Client: The site I'm looking at has a histidine on a strand, just along from a tyrosine and an isoleucine. It belongs to a bacterial zinc-binding protein, and the binder is a nanobody.

The target sequence is: MPDEKNACACNGGVTLIFPCSGAADVGEISDRAARVMAARGQGKMFCLAGIGGNISGMIASARGADQVLVIDGCGVDCAKKTMEERGIDDYIHLRVTDLGMEKSKSPATQERIDSVAQKGKELLSN

The starting binder is: QVQLVETGGGLVQPGGSLRLSCTASGFTSSTKFRTWYRQAPGKQRELVAVITGRKGKTNYTDSVRGRFTISRDNTKNMVYLQMNSLKPEDTAVYYCNVNNDRSWGQGTQVTVSS

Computed backbone of the complex, before any changes:
């Protein structure tokens, strides 16, 4: 049973997922894709607001993680820029609009959410 | 801003090998993740290989697993793609990327033809 292996996101052997969770439809897709990935055991969804708010424990967790996936809805790249403002530049980045979706024209259907979650899985090593 | 230059493409027979190189500049961290993508005529750009930044874990699209190897030299900001056992379906323009930057290089053409 691997229960102990799932216990702490601050362990360097974990994958953290930071969606932008922005207000637009593509931001909702980023949020819900992260939650789908977490439910599938592909990483732990973490709080981007904690990074932006300079919460030291969350920043340390992001630096200590084995992998960090950052999901932005659109090309404003709010999540990417938030991570970089706090000196975190060792992450994998996925942008929903790079997958053929368009801001304000891509309602957050389950099909779109699953496609983004699948792309996130493809970018991760495990 | 990130500047990317892909080199190493060419014409090769099926079963042959090529090694692609990517020089990246315009950023301060050598530990960012690297990807290779490819785009065949009339198709969407597709992921080929990824190497993560911190621990260097790798992953590959199924069609190239076991034949292609991604690697990097962080001291030179270089990433490589060793392509072995090449097949006609590998024919494409190959692009590298650093940390999913919106800038792309011109790519390097790989043609596998008898």
């Amino acid at each position: 049973m691997p229960d102990e292996k799932n216990a702490c996101a601050c362990n360097g052997g974990v994958t953290l997922i930071f969606p932008c969770s922005g207000a637009a439809d593509v931001g909702e897709i980023s949020d819900r894709a992260a939650r789908v990935m977490a439910a599938r055991g592909q990483g732990k969804m973490f709080c981007l607001a904690g990074i932006g708010g300079n919460i030291s424990g969350m920043i340390a967790s992001a630096r200590g993680a084995d992998q960090v996936l950052v999901i932005d809805g659109c090309g404003v790249d709010c999540a990417k820029k938030t991570m970089e403002e706090r000196g975190i530049d060792d992450y994998i980045h996925l942008r929903v609009t790079d997958l053929g979706m368009e801001k304000s024209k891509s309602p957050a259907t389950q099909e779109r959410i699953d496609s983004v979650a699948q792309k996130g899985k493809e970018l991760l090593s495990n | 801003q990130v500047q990317l230059v892909e080199t190493g493409g060419g014409l090769v027979q099926p079963g042959g090998s090529l090694r692609l190189s990517c020089t990246a500049s315009g950023f301060t961290s050598s530990t960012k993740f690297r990807t290779w993508y490819r785009q065949a005529p009339g198709k969407q750009r597709e992921l080929v290989a990824v190497i993560t930044g911190r621990k260097g874990k790798t992953n590959y699209t199924d069609s190239v697993r076991g034949r292609f190897t991604i690697s990097r030299d962080n001291t030179k900001n270089m990433v490589y793609l060793q392509m072995n056992s090449l097949k006609p379906e590998d024919t494409a323009v190959y692009y590298c990327n650093v940390n999913n930057d919106r800038s792309w290089g011109q790519g390097t053409q790989v043609t596998v033809s008898s």

How do they meet?

Consultant: Every structure and binding effect here is computed, not measured. Numbering runs sequentially along each chain, without an antibody scheme. That histidine is the target's H93. The binder's F33 in CDR1 rests against it and Y91, while N100 in CDR3 hydrogen-bonds to it. Around them, the binder's K32 and K57 form salt bridges with the target's E84 and D66, and framework L47 meets the target's L123.

Client: Each mutant is compared with the working design, the best so far. Are R54I and N100Y together predicted to help or hinder?

Consultant: They hinder. The binder's R54 in CDR2 lies against the target's D90, and N100 bonds to H93, but the mutant has no reliable placement. A positive charge is gone and a small amide becomes a bulky ring, so either edit could be responsible.

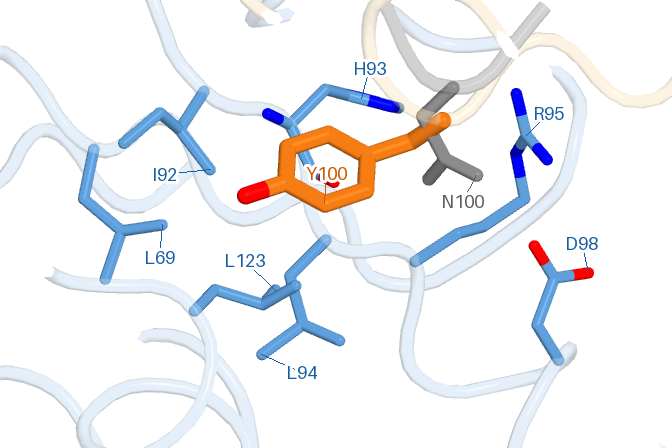
N100Y overlaid on the earlier pose near the target's H93 and R95, with the old side chain gray, the new one orange and target residues blue. Throughout, dashed lines are the polar contacts of just the one model drawn; the discussion ignores those that don't recur across predictions.

Client: Does T52L leave binding unchanged?

Consultant: No, predicted binding goes down. The binder's T52 in CDR2 only grazes the target's I92. Leucine might seem a good hydrophobic partner, yet the pose becomes uncertain, perhaps because there is little room for a longer side chain.

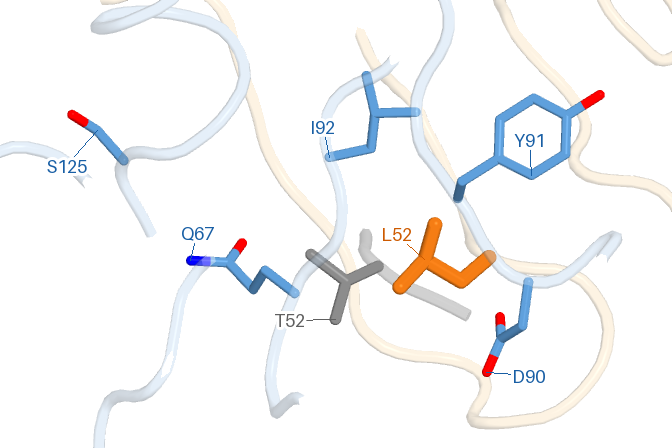
T52L with the target's Q67, Y91 and I92.

Client: Does the F33I mutant lose or gain affinity?

Consultant: It is predicted to lose affinity. The binder's F33 offers a flat ring to the target's Y91 and H93, and with isoleucine no clear arrangement emerges. I infer that hydrophobicity alone cannot replace that aromatic shape.

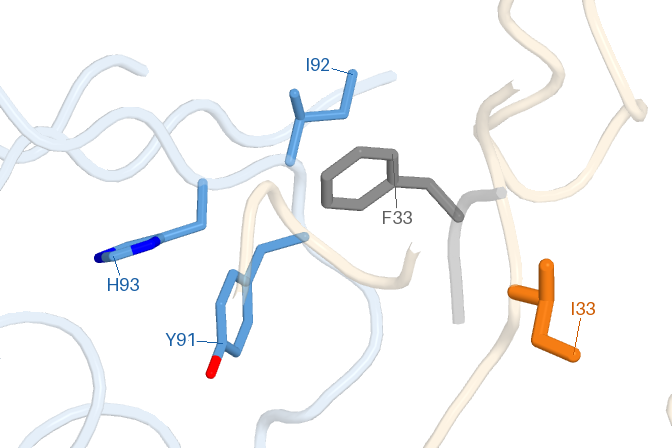
F33I overlaid on the earlier pose beside the target's Y91, I92 and H93.

Client: Is R54Y a favourable change?

Consultant: No, it is modelled as unfavourable. Arginine sits against the target's acidic D90, whereas tyrosine leaves the binder's position unresolved. The flexible, positive side chain probably suits that loop better than a neutral ring.

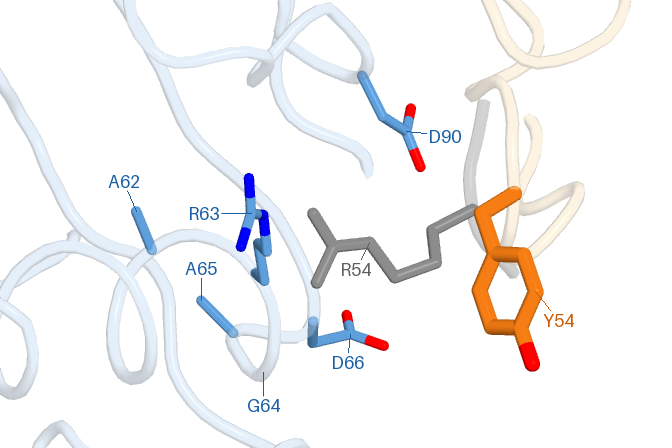
R54Y overlaid on the earlier pose near the target's R63, A65, D66 and D90.

Client: Is F33Y with N100G a gain-of-affinity pair?

Consultant: No, it reduces predicted affinity. Both binder positions touch the target's H93 beforehand, and no dependable pose remains. Tyrosine keeps the ring, while glycine removes the hydrogen-bonding amide and may loosen CDR3, but this mutant cannot separate their effects.

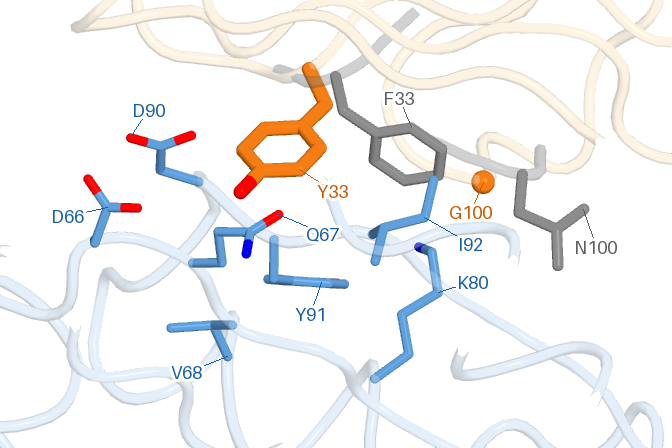
F33Y and N100G with target residues including K80, Y91 and I92.

Client: Imagine a version differing only by F33I and N100D. How would its affinity compare?

Consultant: It is expected to be lower. The binder gives up the ring against the target's Y91 and H93, along with the amide at H93, and its docking is uncertain. F33I already fares worse alone, so this says little about aspartate.

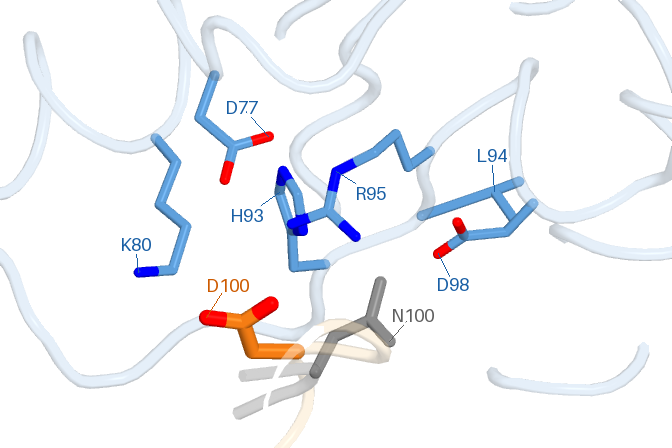
N100D overlaid on the earlier pose near the target's H93, R95 and D98.

Client: What is your verdict on T52E with R102K?

Consultant: A hindrance, by prediction. The binder's T52 brushes the target's I92, and R102 in CDR3 touches G75, close to the like-charged R95. The new contacts can't be established. Glutamate may be too long or too charged beside I92, and lysine keeps the positive charge near R95, but neither is isolated.

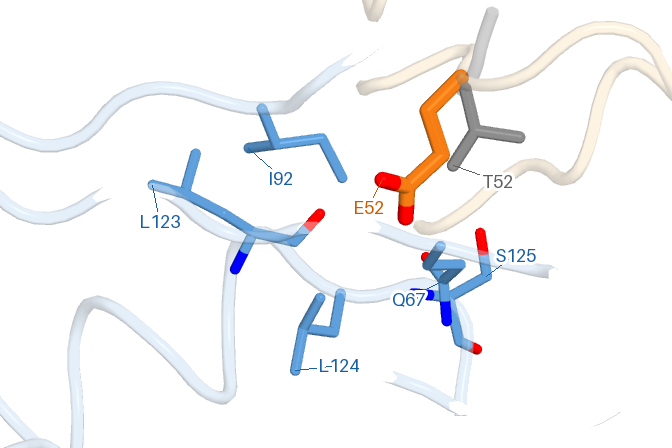
T52E overlaid on the earlier pose near the target's Q67, I92 and L123.

Client: Does binding stay the same with F33Y and K57I?

Consultant: No, computed binding goes up, and this becomes the working design. The binder's Y33 keeps the contacts with the target's Y91 and H93, reaches I92 and hydrogen-bonds to the H93 backbone. In CDR2, I57 trades the salt bridge with D66 for close contact with D66 and Q67, and N59 now touches S125. The credit can't be divided, though tyrosine's success in this pairing makes N100G the likelier culprit earlier.

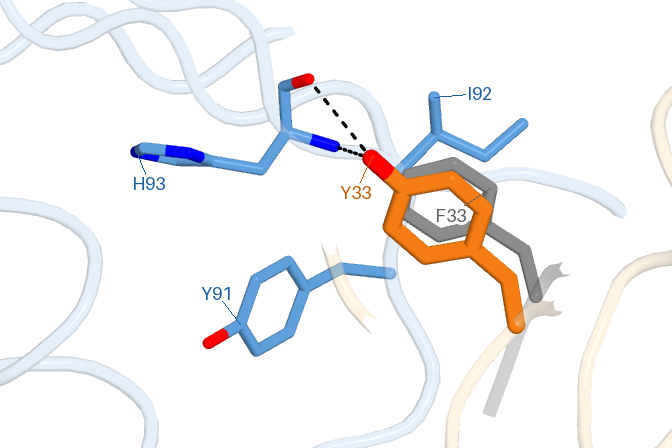
F33Y beside the target's Y91, I92 and H93.

Client: Is affinity gained or lost with G53N and R102N?

Consultant: The predicted loss is large. The binder's G53 in CDR2 bonds through its backbone to the target's D90, and R102 leans on R95. The mutant finds no convincing placement. Glycine may allow a backbone shape or close approach that asparagine hinders, although shortening R102 could also contribute.

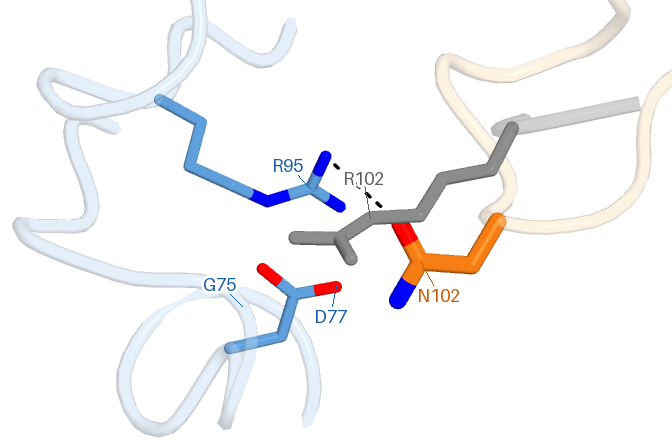
R102N with the target's G75, D77 and R95.

Client: Would N99S with N100G be favourable?

Consultant: No, the prediction is strongly unfavourable. In CDR3, the binder's N99 hydrogen-bonds to the target's E84 and, through its backbone, to K80, while N100 bonds to H93. With both amides gone, the pose is unreliable. Shorter residues plausibly cannot maintain this polar network.

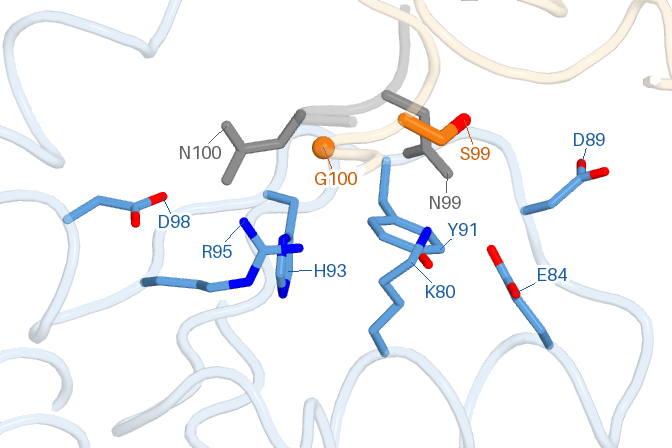
N99S and N100G near the target's K80, E84, Y91 and H93.

Client: Do T31S and N59V raise affinity?

Consultant: Yes, modelled affinity improves, and both carry forward. In CDR1, the binder's S31 rests against the target's D89 and D90, where threonine hydrogen-bonded to D89. In CDR2, V59 gives up asparagine's bonds to the E122 and L124 backbones, keeps contact with L124 and S125, and adds L123. The binder's V50 also loses touch with I92. A hydrophobic fit against the leucines may outweigh the lost bonds, but S31 could share the credit.

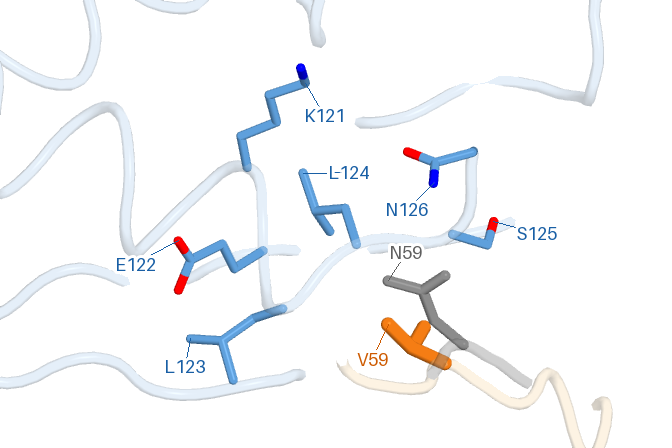
N59V beside the target's E122, L123, L124 and S125.

Client: Suppose the only difference is R102Q. How does affinity compare?

Consultant: It is predicted to be roughly unchanged, so the working design keeps arginine. The binder's glutamine still touches the target's R95, removes the like-charge pairing and hydrogen-bonds to D77 and the G75 backbone. That looks attractive, and the contacts don't explain why it brings no gain.

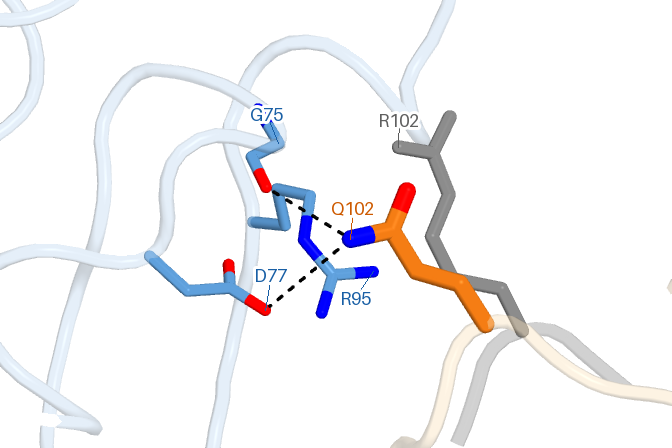
R102Q beside the target's G75, D77 and R95.

Client: And N100Y with R102Q: help, hindrance or neither?

Consultant: A large predicted hindrance. The binder's N100 bonds to the target's H93 and, through its backbone, to R95, which R102 also touches. The mutant has no trustworthy pose. Since R102Q alone is about neutral, N100Y is the likely cause, perhaps because a ring cannot fit where the small amide does.

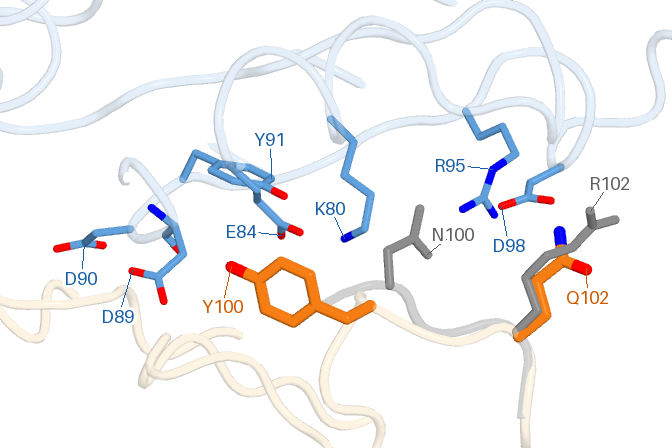
N100Y and R102Q overlaid on the earlier pose, with target residues including Y91, R95 and D98.

Client: Does G56R leave binding as it is?

Consultant: No, predicted binding rises, and the edit joins the working design. Neither glycine nor arginine at this CDR2 position makes lasting contact with the target. Elsewhere, the binder's R54 gains a hydrogen bond to the target's A65 backbone, and R102 shifts from resting on R95 to touching G75 and bonding to its backbone. The effect seems indirect, possibly through loop shape, and the contacts don't settle the cause.

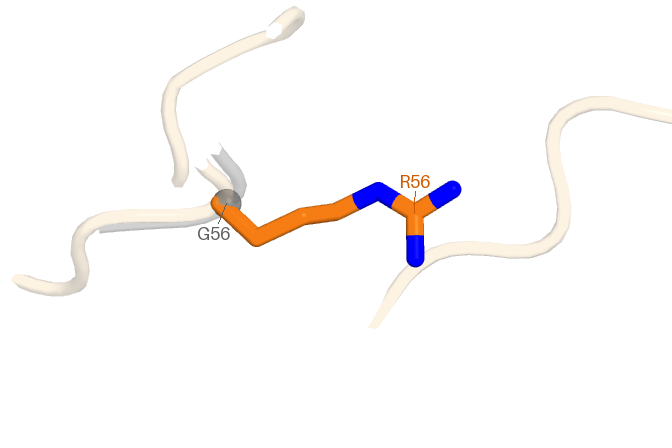
G56R, with no target residue close enough to be drawn.

Client: Does the I57H mutant gain or lose affinity?

Consultant: Neither, in the prediction, so isoleucine stays. The binder's histidine keeps contact with the target's D66 and Q67, reaches S125, and hydrogen-bonds to D66 and S125. Its R102 returns to R95, but K55 loses its contact and salt bridge with D66. Those changes may simply cancel.

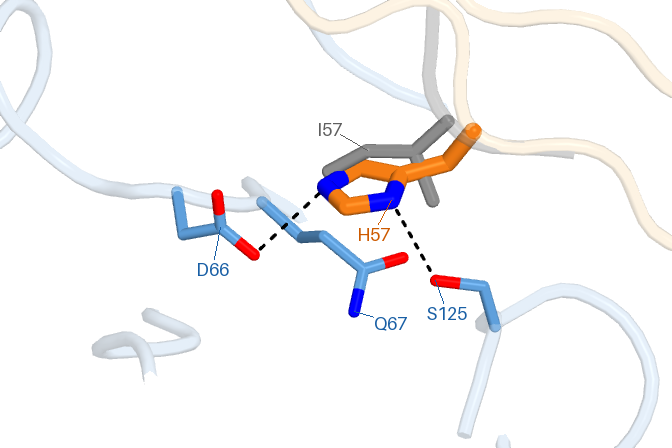
I57H beside the target's D66, Q67 and S125.

Client: Is N99D favourable for binding?

Consultant: No, it is computed to be unfavourable. The binder's aspartate keeps the backbone bond to the target's K80 and adds a salt bridge there, but loses the hydrogen bonds to E84 and Y91 and puts a negative charge beside E84. The binder's K32 pairs with E84 while approaching the like-charged K80, G53 bonds to D90, and R102 no longer rests on G75. A neutral amide, able to donate and accept hydrogen bonds, probably suits this mixed-charge patch better.

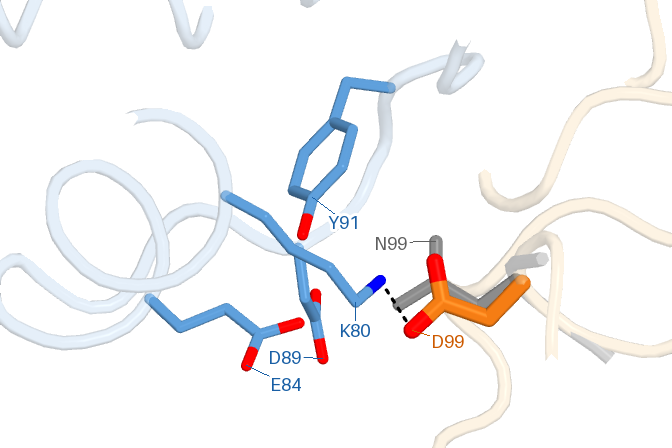
N99D near the target's K80, E84, D89 and Y91.

Client: Which design comes out best overall?

Consultant: The one carrying T31S, F33Y, G56R, K57I and N59V. Its predicted binding is far better than the starting binder's, and its interface is modelled with confidence.

Its sequence is: QVQLVETGGGLVQPGGSLRLSCTASGFTSSSKYRTWYRQAPGKQRELVAVITGRKRITVYTDSVRGRFTISRDNTKNMVYLQMNSLKPEDTAVYYCNVNNDRSWGQGTQVTVSS

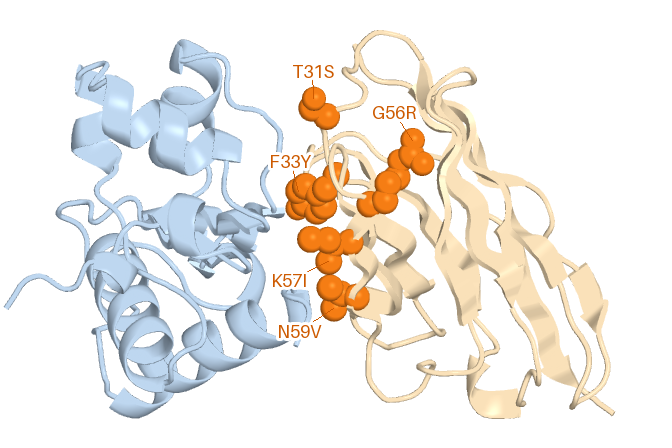
The final complex, with the target pale blue, the binder pale orange and side chains that differ from the start as orange spheres.

Client: So what does this target want from a binder?

Consultant: At the centre, the predictions favor an aromatic ring at binder position 33 against the target's Y91, I92 and H93, with tyrosine also bonding to the backbone. Beside it they favor neutral amides: N100 for H93, and N99 for K80, E84 and Y91.

In CDR2, they favor a small T52 beside the target's I92, and positive R54 and K55 facing D90 and D66. Keeping G53 is prudent, though it never changes alone. The binder's L47 and V59 supply hydrophobic contact around the target's L123, with V59 extending to L124, and S31 sits against D90. Position 57 accepts isoleucine or histidine, 102 accepts arginine or glutamine, and R56 appears to help indirectly.

They argue against losing the ring at 33, lengthening 52, replacing the arginine at 54 or putting an acid at 99. Every mutant that replaces N100 also fares worse, though each carries another edit. Extra hydrogen bonds or salt bridges alone do not guarantee better predicted binding, so check what each edit costs its neighbours.